# Nanobody edits against a Pacificibacter ABM domain protein

The target was an ABM domain-containing protein from Pacificibacter, and the sequence used may represent one domain of it.

Target sequence: MKNIQIVETVTFRSFAGGNPQAVAQASNAMTPFLVRQTGFISRRLPVGDDGIWLDHVQWANMDAAQAAAKAISSAPKAETLLALIDIQSATMRHDTLINAQAT

The site combined a helical stretch, including Gln66, Ala69, Lys70, Ile72, Ser73, Glu79, Leu82 and Ile87, with the strand residues Val10, Met92 and His94. The binder was a 119-residue nanobody, numbered sequentially rather than by an antibody scheme.

Starting design: EVQLQESGGGLVQAGGSLRLSCAASGRTSGVYFTGWFRQAPGKEREFVAEIDVFGGSIYYADSVKGRFTISRDNAKNTVYLQMNSLKPEDTAVYYCAAQRLESDDYDYWGQGTQVTVSS

Co-folded model of the target and the binder:
Amino acid sequence: MKNIQIVETVTFRSFAGGNPQAVAQASNAMTPFLVRQTGFISRRLPVGDDGIWLDHVQWANMDAAQAAAKAISSAPKAETLLALIDIQSATMRHDTLINAQAT
Amino acid sequence: EVQLQESGGGLVQAGGSLRLSCAASGRTSGVYFTGWFRQAPGKEREFVAEIDVFGGSIYYADSVKGRFTISRDNAKNTVYLQMNSLKPEDTAVYYCAAQRLESDDYDYWGQGTQVTVSS
């Protein structure tokens, strides 16, 4: 069970004229909620030159990712982040982590 | 003021399929979960399925797992319930509901669509 990690990715554009600093700040404000979620491992939030953000979160398993999603109402900063996301551009995936290397 | 409109209900033979649609309009910003509930005559309303705004967190009642699939189309603000292998026990009024990010409850409801499964 603990070797079946899940990578949760959301790709999205911010609303037109979105401030990259505002997206970064709203994302960072989620950190206290995320680190308290059972099974949270890591998060990265790159943005491409084309303005597409990729919110990349590692979870210990799919149950952990799902429990965090159901607990989102206890994350008061989530509303600020969601308001910056163009939902119509957004795509979410949950993928099995097959291999990872870190330095 | 999110508004929800269900469609796609009807009469179908056991073993058949139907697809329900829930079109959302109005203040859709801040809706986080959209779900389907059903109520048979003389019974309490029961949870069927739900999907988050990104389409990534999906839950089913045990009674429909493997037969029903919830999905969404963000461009159309529409959530779907594909119902396969229908049984007479699935006969009910099906309601679409929405939960906003700041609430623990489903506070917004459609008017319902009747699904009748004949044996």

No design was made or assayed, and all structures and binding effects are predictions. Each trial edited the best design so far and was compared with it.

## Trial 1: Y32K/F33Q/L101V/D104S

Y32K/F33Q/L101V/D104S gave a poorer predicted binder than the starting design. In CDR1, Tyr32 had packed on target Ile72, and Phe33 on target Ala69 and Lys70. In CDR3, Leu101 had touched target Ile72, Ala78, Glu79 and Leu82, while Asp104 hydrogen-bonded to target Ser73. The variant could not be placed reliably. Lost hydrophobic surface may have mattered, but no single edit could be blamed.

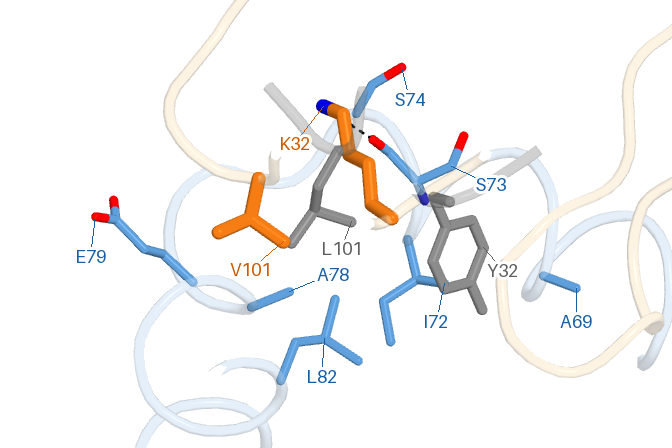
L101V and Y32K near target Ala69, Ile72 and Leu82, with old side chains gray, new ones orange and target residues blue. Here and below, any dashes link polar atoms that lie close in one sampled model; a bond that most other predictions lack is treated as absent in the text.

## Trial 2: G56A

The predicted effect of G56A was negative. Gly56 in CDR2 had made a backbone hydrogen bond to target His94, and no dependable pose emerged with alanine. Even a methyl group may have disturbed the loop, though the cause remained unclear.

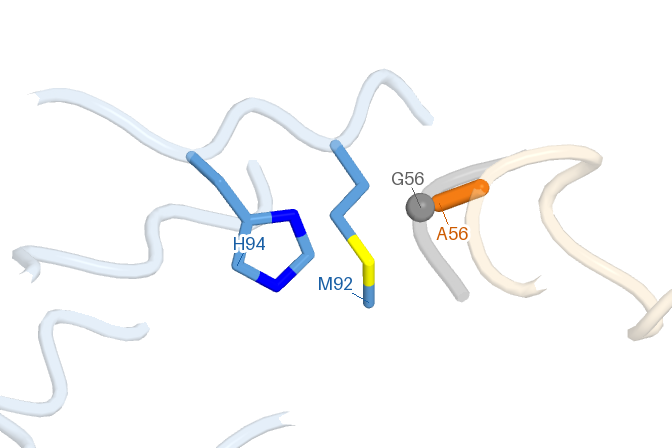
G56A beside target Met92 and His94.

## Trial 3: D52N

D52N produced a better predicted binder and was carried forward. This CDR2 position only grazed target Met92 before and after, so the contacts did not explain the gain. Removing a charge at similar size may have eased partial burial.

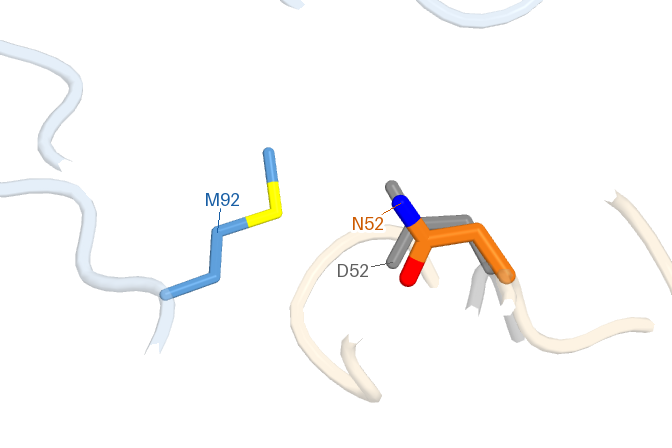
D52N beside target Met92.

## Trial 4: G56S

With G56S, the predicted effect was negative. Binder Gly56 by now only brushed target Met92 and His94, whereas serine packed on Met92. Binder Tyr32 gained a hydrogen bond to the target Ala69 backbone and packing on Ala69 and Ser73, but binder Tyr59 left target Gln66. The added contacts did not amount to a net benefit.

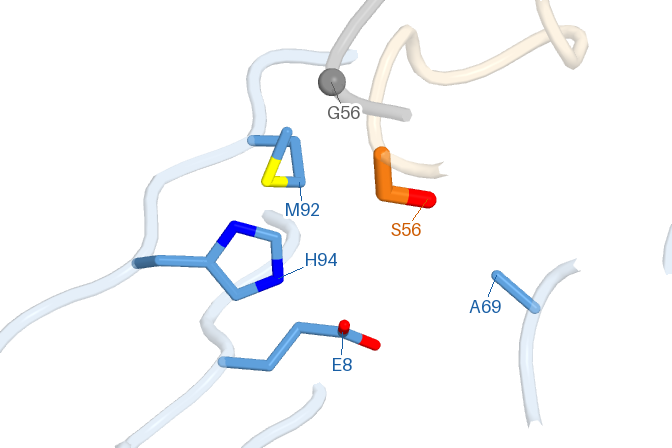
G56S near target Glu8, Ala69, Met92 and His94.

## Trial 5: G56H

G56H made a much poorer predicted binder. Unlike the glycine, histidine packed on target Ala69, Met92 and His94, and both binder Tyr32 and Phe33 gained contacts with the helix. However, binder Phe54 lost target Met92 and binder Tyr59 lost target Gln66, suggesting that the ring displaced its CDR2 neighbours.

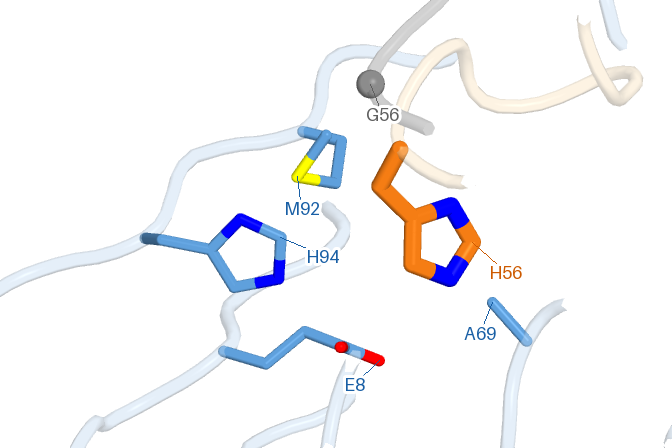
G56H near target Ala69, Met92 and His94.

## Trial 6: F33I/V53I/F54L/G56S

The predicted effect of F33I/V53I/F54L/G56S was positive, and all four edits were kept. Binder Ile33 barely reached target Lys70 and Ser73, where phenylalanine had packed on Ala69 and Lys70. Binder Ile53 retained target Ile87. Binder Phe54 had covered target Val10, Leu82, Ile85, Ile87, Ala90 and Met92, of which leucine kept only Val10, while binder Ser56 packed on Met92.

Binder Tyr32 gained the hydrogen bond to the target Ala69 backbone and packing on Ser73 and Leu82. Replacing two rings with smaller aliphatic groups may have let the loops settle differently. No edit could be credited individually, and G56S alone had been unfavorable.

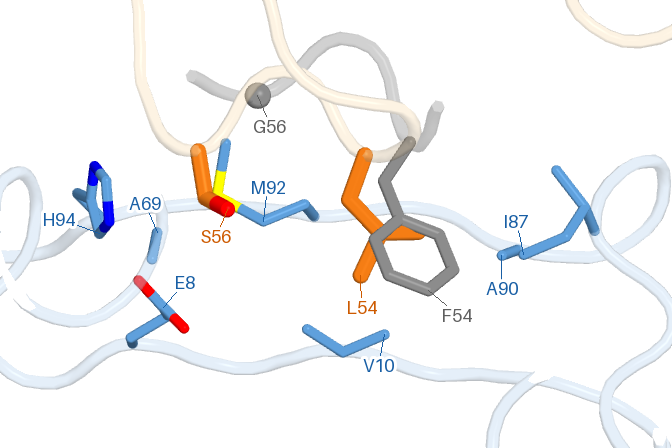
F54L and G56S near target Val10, Ile87, Ala90 and Met92.

## Trial 7: Y59K

Y59K had a strongly negative predicted effect. The CDR2 tyrosine had packed on target Lys70, and the variant lacked a credible pose. Lysine removed the ring and probably brought two positive charges together.

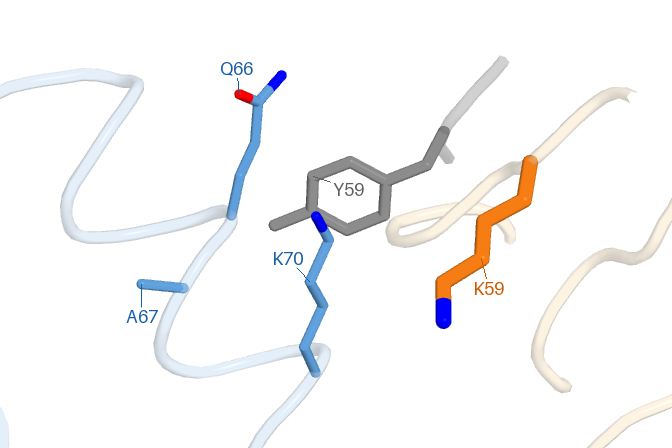
Y59K near target Gln66, Ala67 and Lys70.

## Trial 8: Y59F

A poorer predicted binder resulted from Y59F. Phenylalanine still packed on target Lys70, so the contacts did not account for the decline. Since only the hydroxyl was removed, that group probably contributed something at this polar patch.

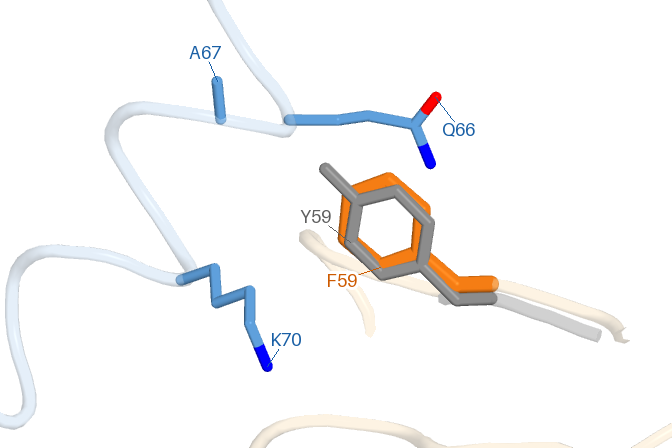
Y59F near target Gln66, Ala67 and Lys70.

## Trial 9: L54A

For L54A, the predicted effect was strongly negative. Binder Leu54 had rested on target Val10, and the alanine variant could not be positioned with confidence. A methyl group was probably too short to cover this hydrophobic surface.

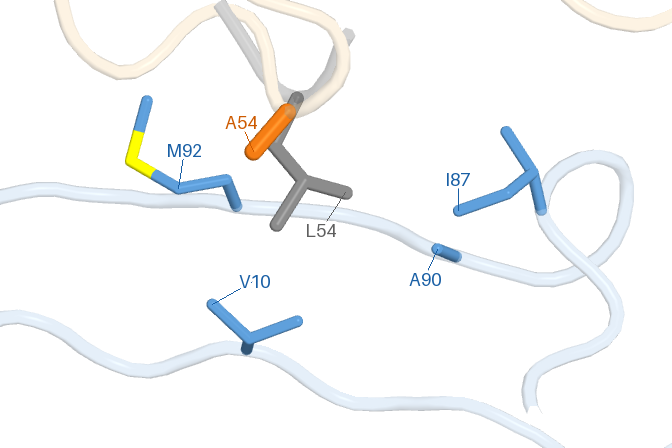
L54A, laid onto the earlier design's pose, near target Val10, Ile87 and Met92.

## Trial 10: G55D

G55D yielded a far poorer predicted binder. Gly55 in CDR2 had only skimmed target Met92, yet no reliable complex was obtained with aspartate. The loop may have needed glycine's backbone freedom, or had no room for a charged group.

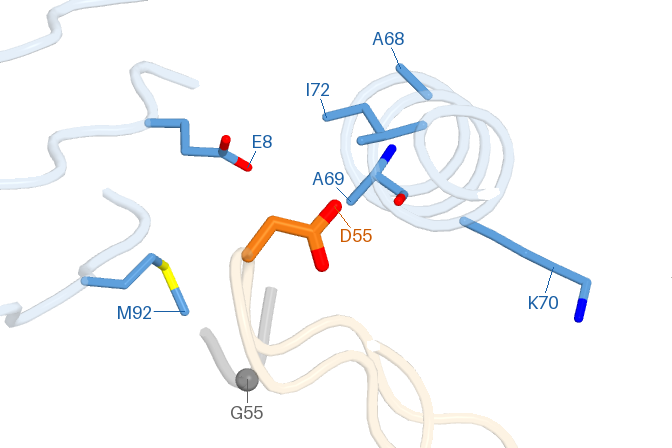
G55D, laid onto the earlier design's pose, near target Glu8, Ala69 and Met92.

## Trial 11: I33F/I53V/L101F/E102G

Together, I33F/I53V/L101F/E102G had a strongly negative predicted effect. The two reversions restored packing of binder Phe33 on target Lys70 and left binder Val53 on target Ile87. Binder Phe101 kept the leucine's contacts with target Ile72, Ser73, Ala78 and Glu79 but lost Leu82. Binder Gly102 preserved a backbone hydrogen bond with target Ser73 while removing a like charge near target Glu79. Poorer fit of the rings or a looser CDR3 could have been responsible, but the edits were not separated.

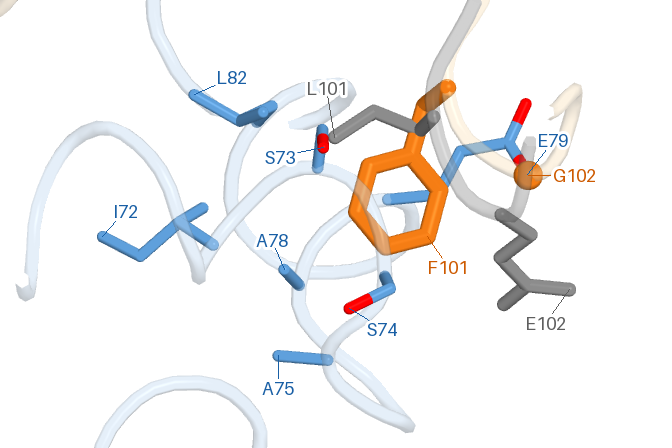
L101F and E102G near target Ile72, Ser73, Glu79 and Leu82.

## Trial 12: Y59E

Y59E gave a much poorer predicted binder. Glutamate replaced the tyrosine's packing on target Lys70 with a salt bridge, but binder Glu50 lost its own bridge to that lysine. Binder Ser57 lost a hydrogen bond to the target Gln66 backbone, binder Tyr32 left target Leu82, and framework Ala75 and Asn77 reached target Gln88. The new ion pair apparently came at the cost of an existing one and shifted the nanobody.

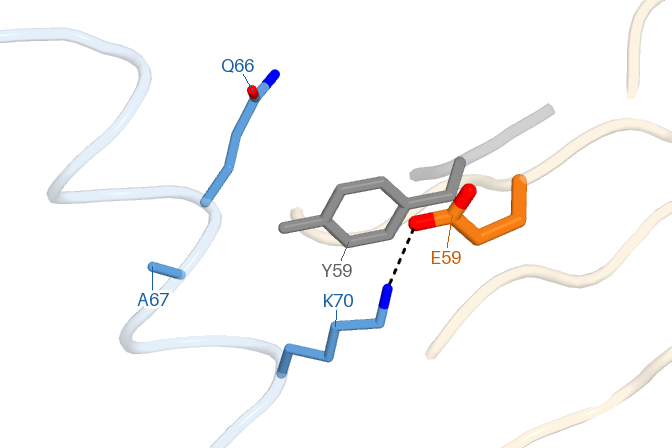
Y59E near target Gln66, Ala67 and Lys70.

## Trial 13: S56W

The predicted effect of S56W was strongly negative. Binder Ser56 had packed on target Met92, while tryptophan left the pose uncertain. As with histidine, a ring seemed too bulky here.

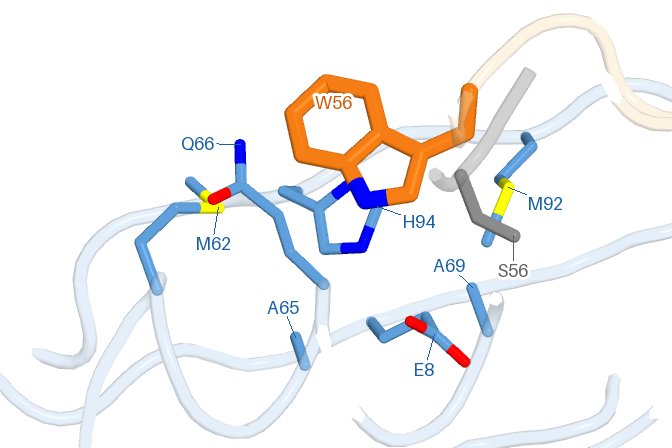
S56W near target Gln66, Ala69, Met92 and His94.

## Trial 14: L54R

With L54R, the design became a far poorer predicted binder. No trustworthy pose remained once arginine replaced the leucine on target Val10. Alongside L54A, this suggested that the position needed nonpolar character as well as size.

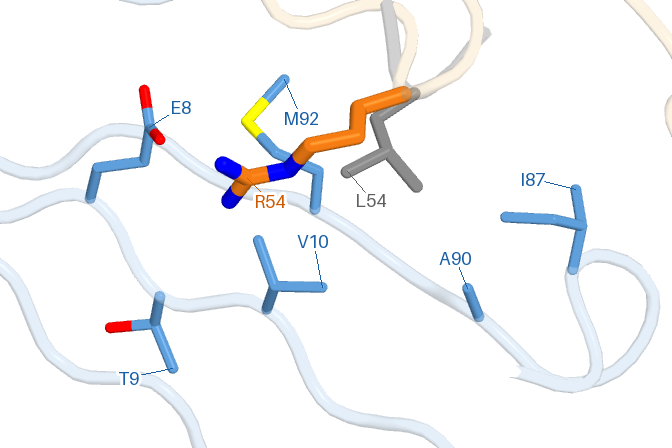
L54R, laid onto the earlier design's pose, near target Val10, Ile87 and Met92.

## Trial 15: Y32R

Y32R had a large negative predicted effect. Binder Tyr32 had hydrogen-bonded to the target Ala69 backbone and packed on Ala69, Ile72, Ser73 and Leu82. The variant could not be placed reliably. Arginine can donate hydrogen bonds, but its flexible, charged chain probably suited this largely nonpolar patch less than a ring.

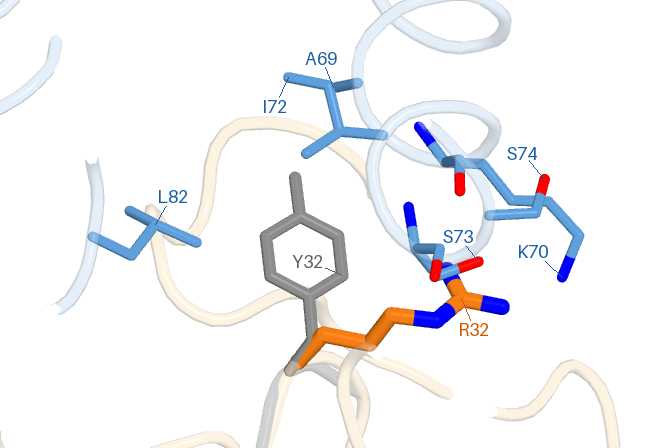
Y32R, laid onto the earlier design's pose, near target Ala69, Ile72, Ser73 and Leu82.

## Trial 16: I53L

A much poorer predicted binder came from I53L. Binder Ile53 had packed on target Ile87, and its isomer gave no dependable pose. Valine and isoleucine had both held this contact, so branching at the beta carbon may have mattered more than hydrophobicity alone.

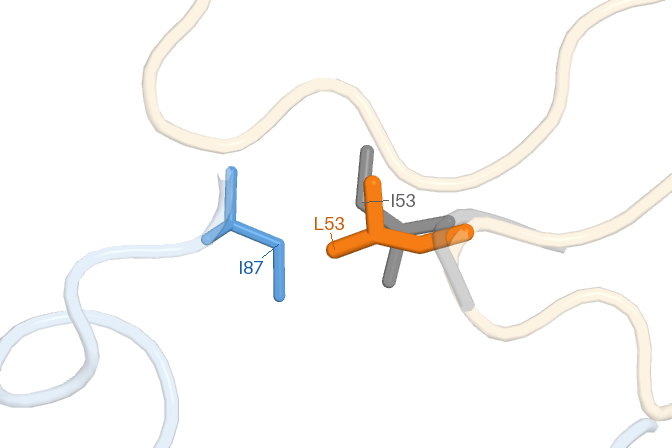
I53L beside target Ile87.

## Trial 17: Y59N

For Y59N, the predicted effect was strongly negative. The tyrosine had lain against target Lys70, and the asparagine variant had no convincing placement. Phenylalanine had been the least damaging replacement, suggesting that the ring mattered most and that a short polar group could not substitute.

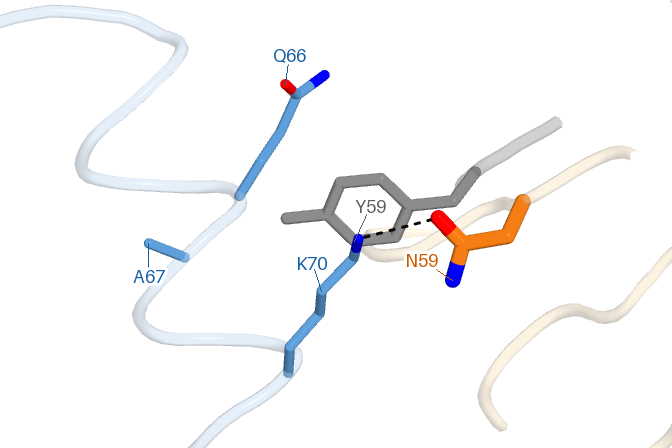
Y59N near target Gln66, Ala67 and Lys70.

## Trial 18: E102R

E102R gave a better predicted binder and was kept. Arginine retained the backbone hydrogen bond from CDR3 to target Ser73 and removed the negative charge near target Glu79, although binder Leu101 lost target Ile72. No new salt bridge appeared, so relief of repulsion was a plausible cause. Glycine had also removed this charge in trial 11, but its effect was obscured by three other edits.

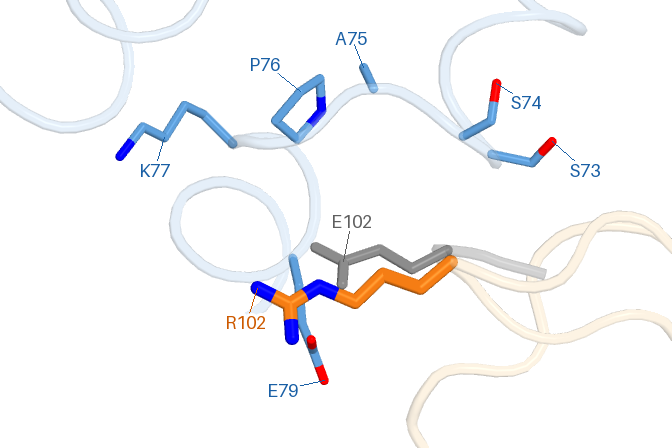
E102R near target Ser73, Pro76, Lys77 and Glu79.

## The best design and what the target favors

The best design overall carried F33I/D52N/V53I/F54L/G56S/E102R. It was a far better predicted binder than the start, with a moderately confident modelled interface.

Final design: EVQLQESGGGLVQAGGSLRLSCAASGRTSGVYITGWFRQAPGKEREFVAEINILGSSIYYADSVKGRFTISRDNAKNTVYLQMNSLKPEDTAVYYCAAQRLRSDDYDYWGQGTQVTVSS

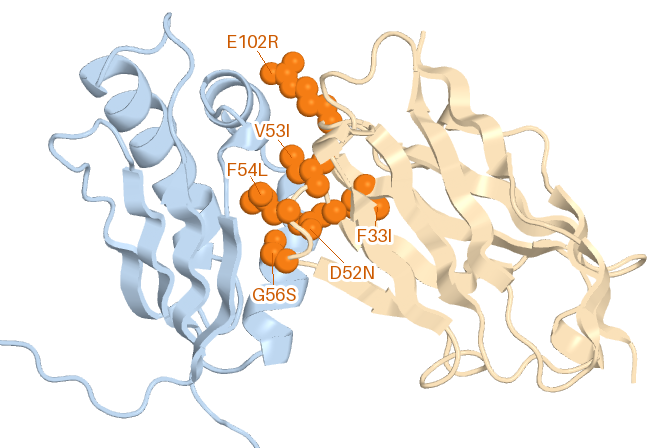
The final complex, with the target pale blue, the binder pale orange and side chains that differ from the start as orange spheres.

The predictions favored nonpolar side chains of specific shape on the target's hydrophobic surface: beta-branched Ile53 on target Ile87, and Leu54 on target Val10 and Ile87. Along the helices, they favored Tyr32, which bonded to the target Ala69 backbone and covered Ile72, Ser73 and Leu82. Binder Leu101 also packed on target Ser73, Glu79 and Leu82, but was never varied alone.

Target Lys70 was best served by the ring of binder Tyr59 and a salt bridge from binder Glu50. Nearby, binder Ser57 and Ile58 hydrogen-bonded to target Gln66, and Tyr59 to the target Ala67 backbone. Asparagine was preferred over aspartate at binder position 52, and arginine over glutamate at 102, near target Glu79. Binder positions 55 and 56 did best with small residues, namely glycine at 55 and, only alongside other edits, serine at 56.

The predictions disfavored arginine at binder positions 32 and 54, leucine at 53, alanine at 54, aspartate at 55, alanine or rings at 56, and every tested replacement of Tyr59. Extra contacts, even a new salt bridge, brought no predicted benefit in the single edits where they displaced existing ones.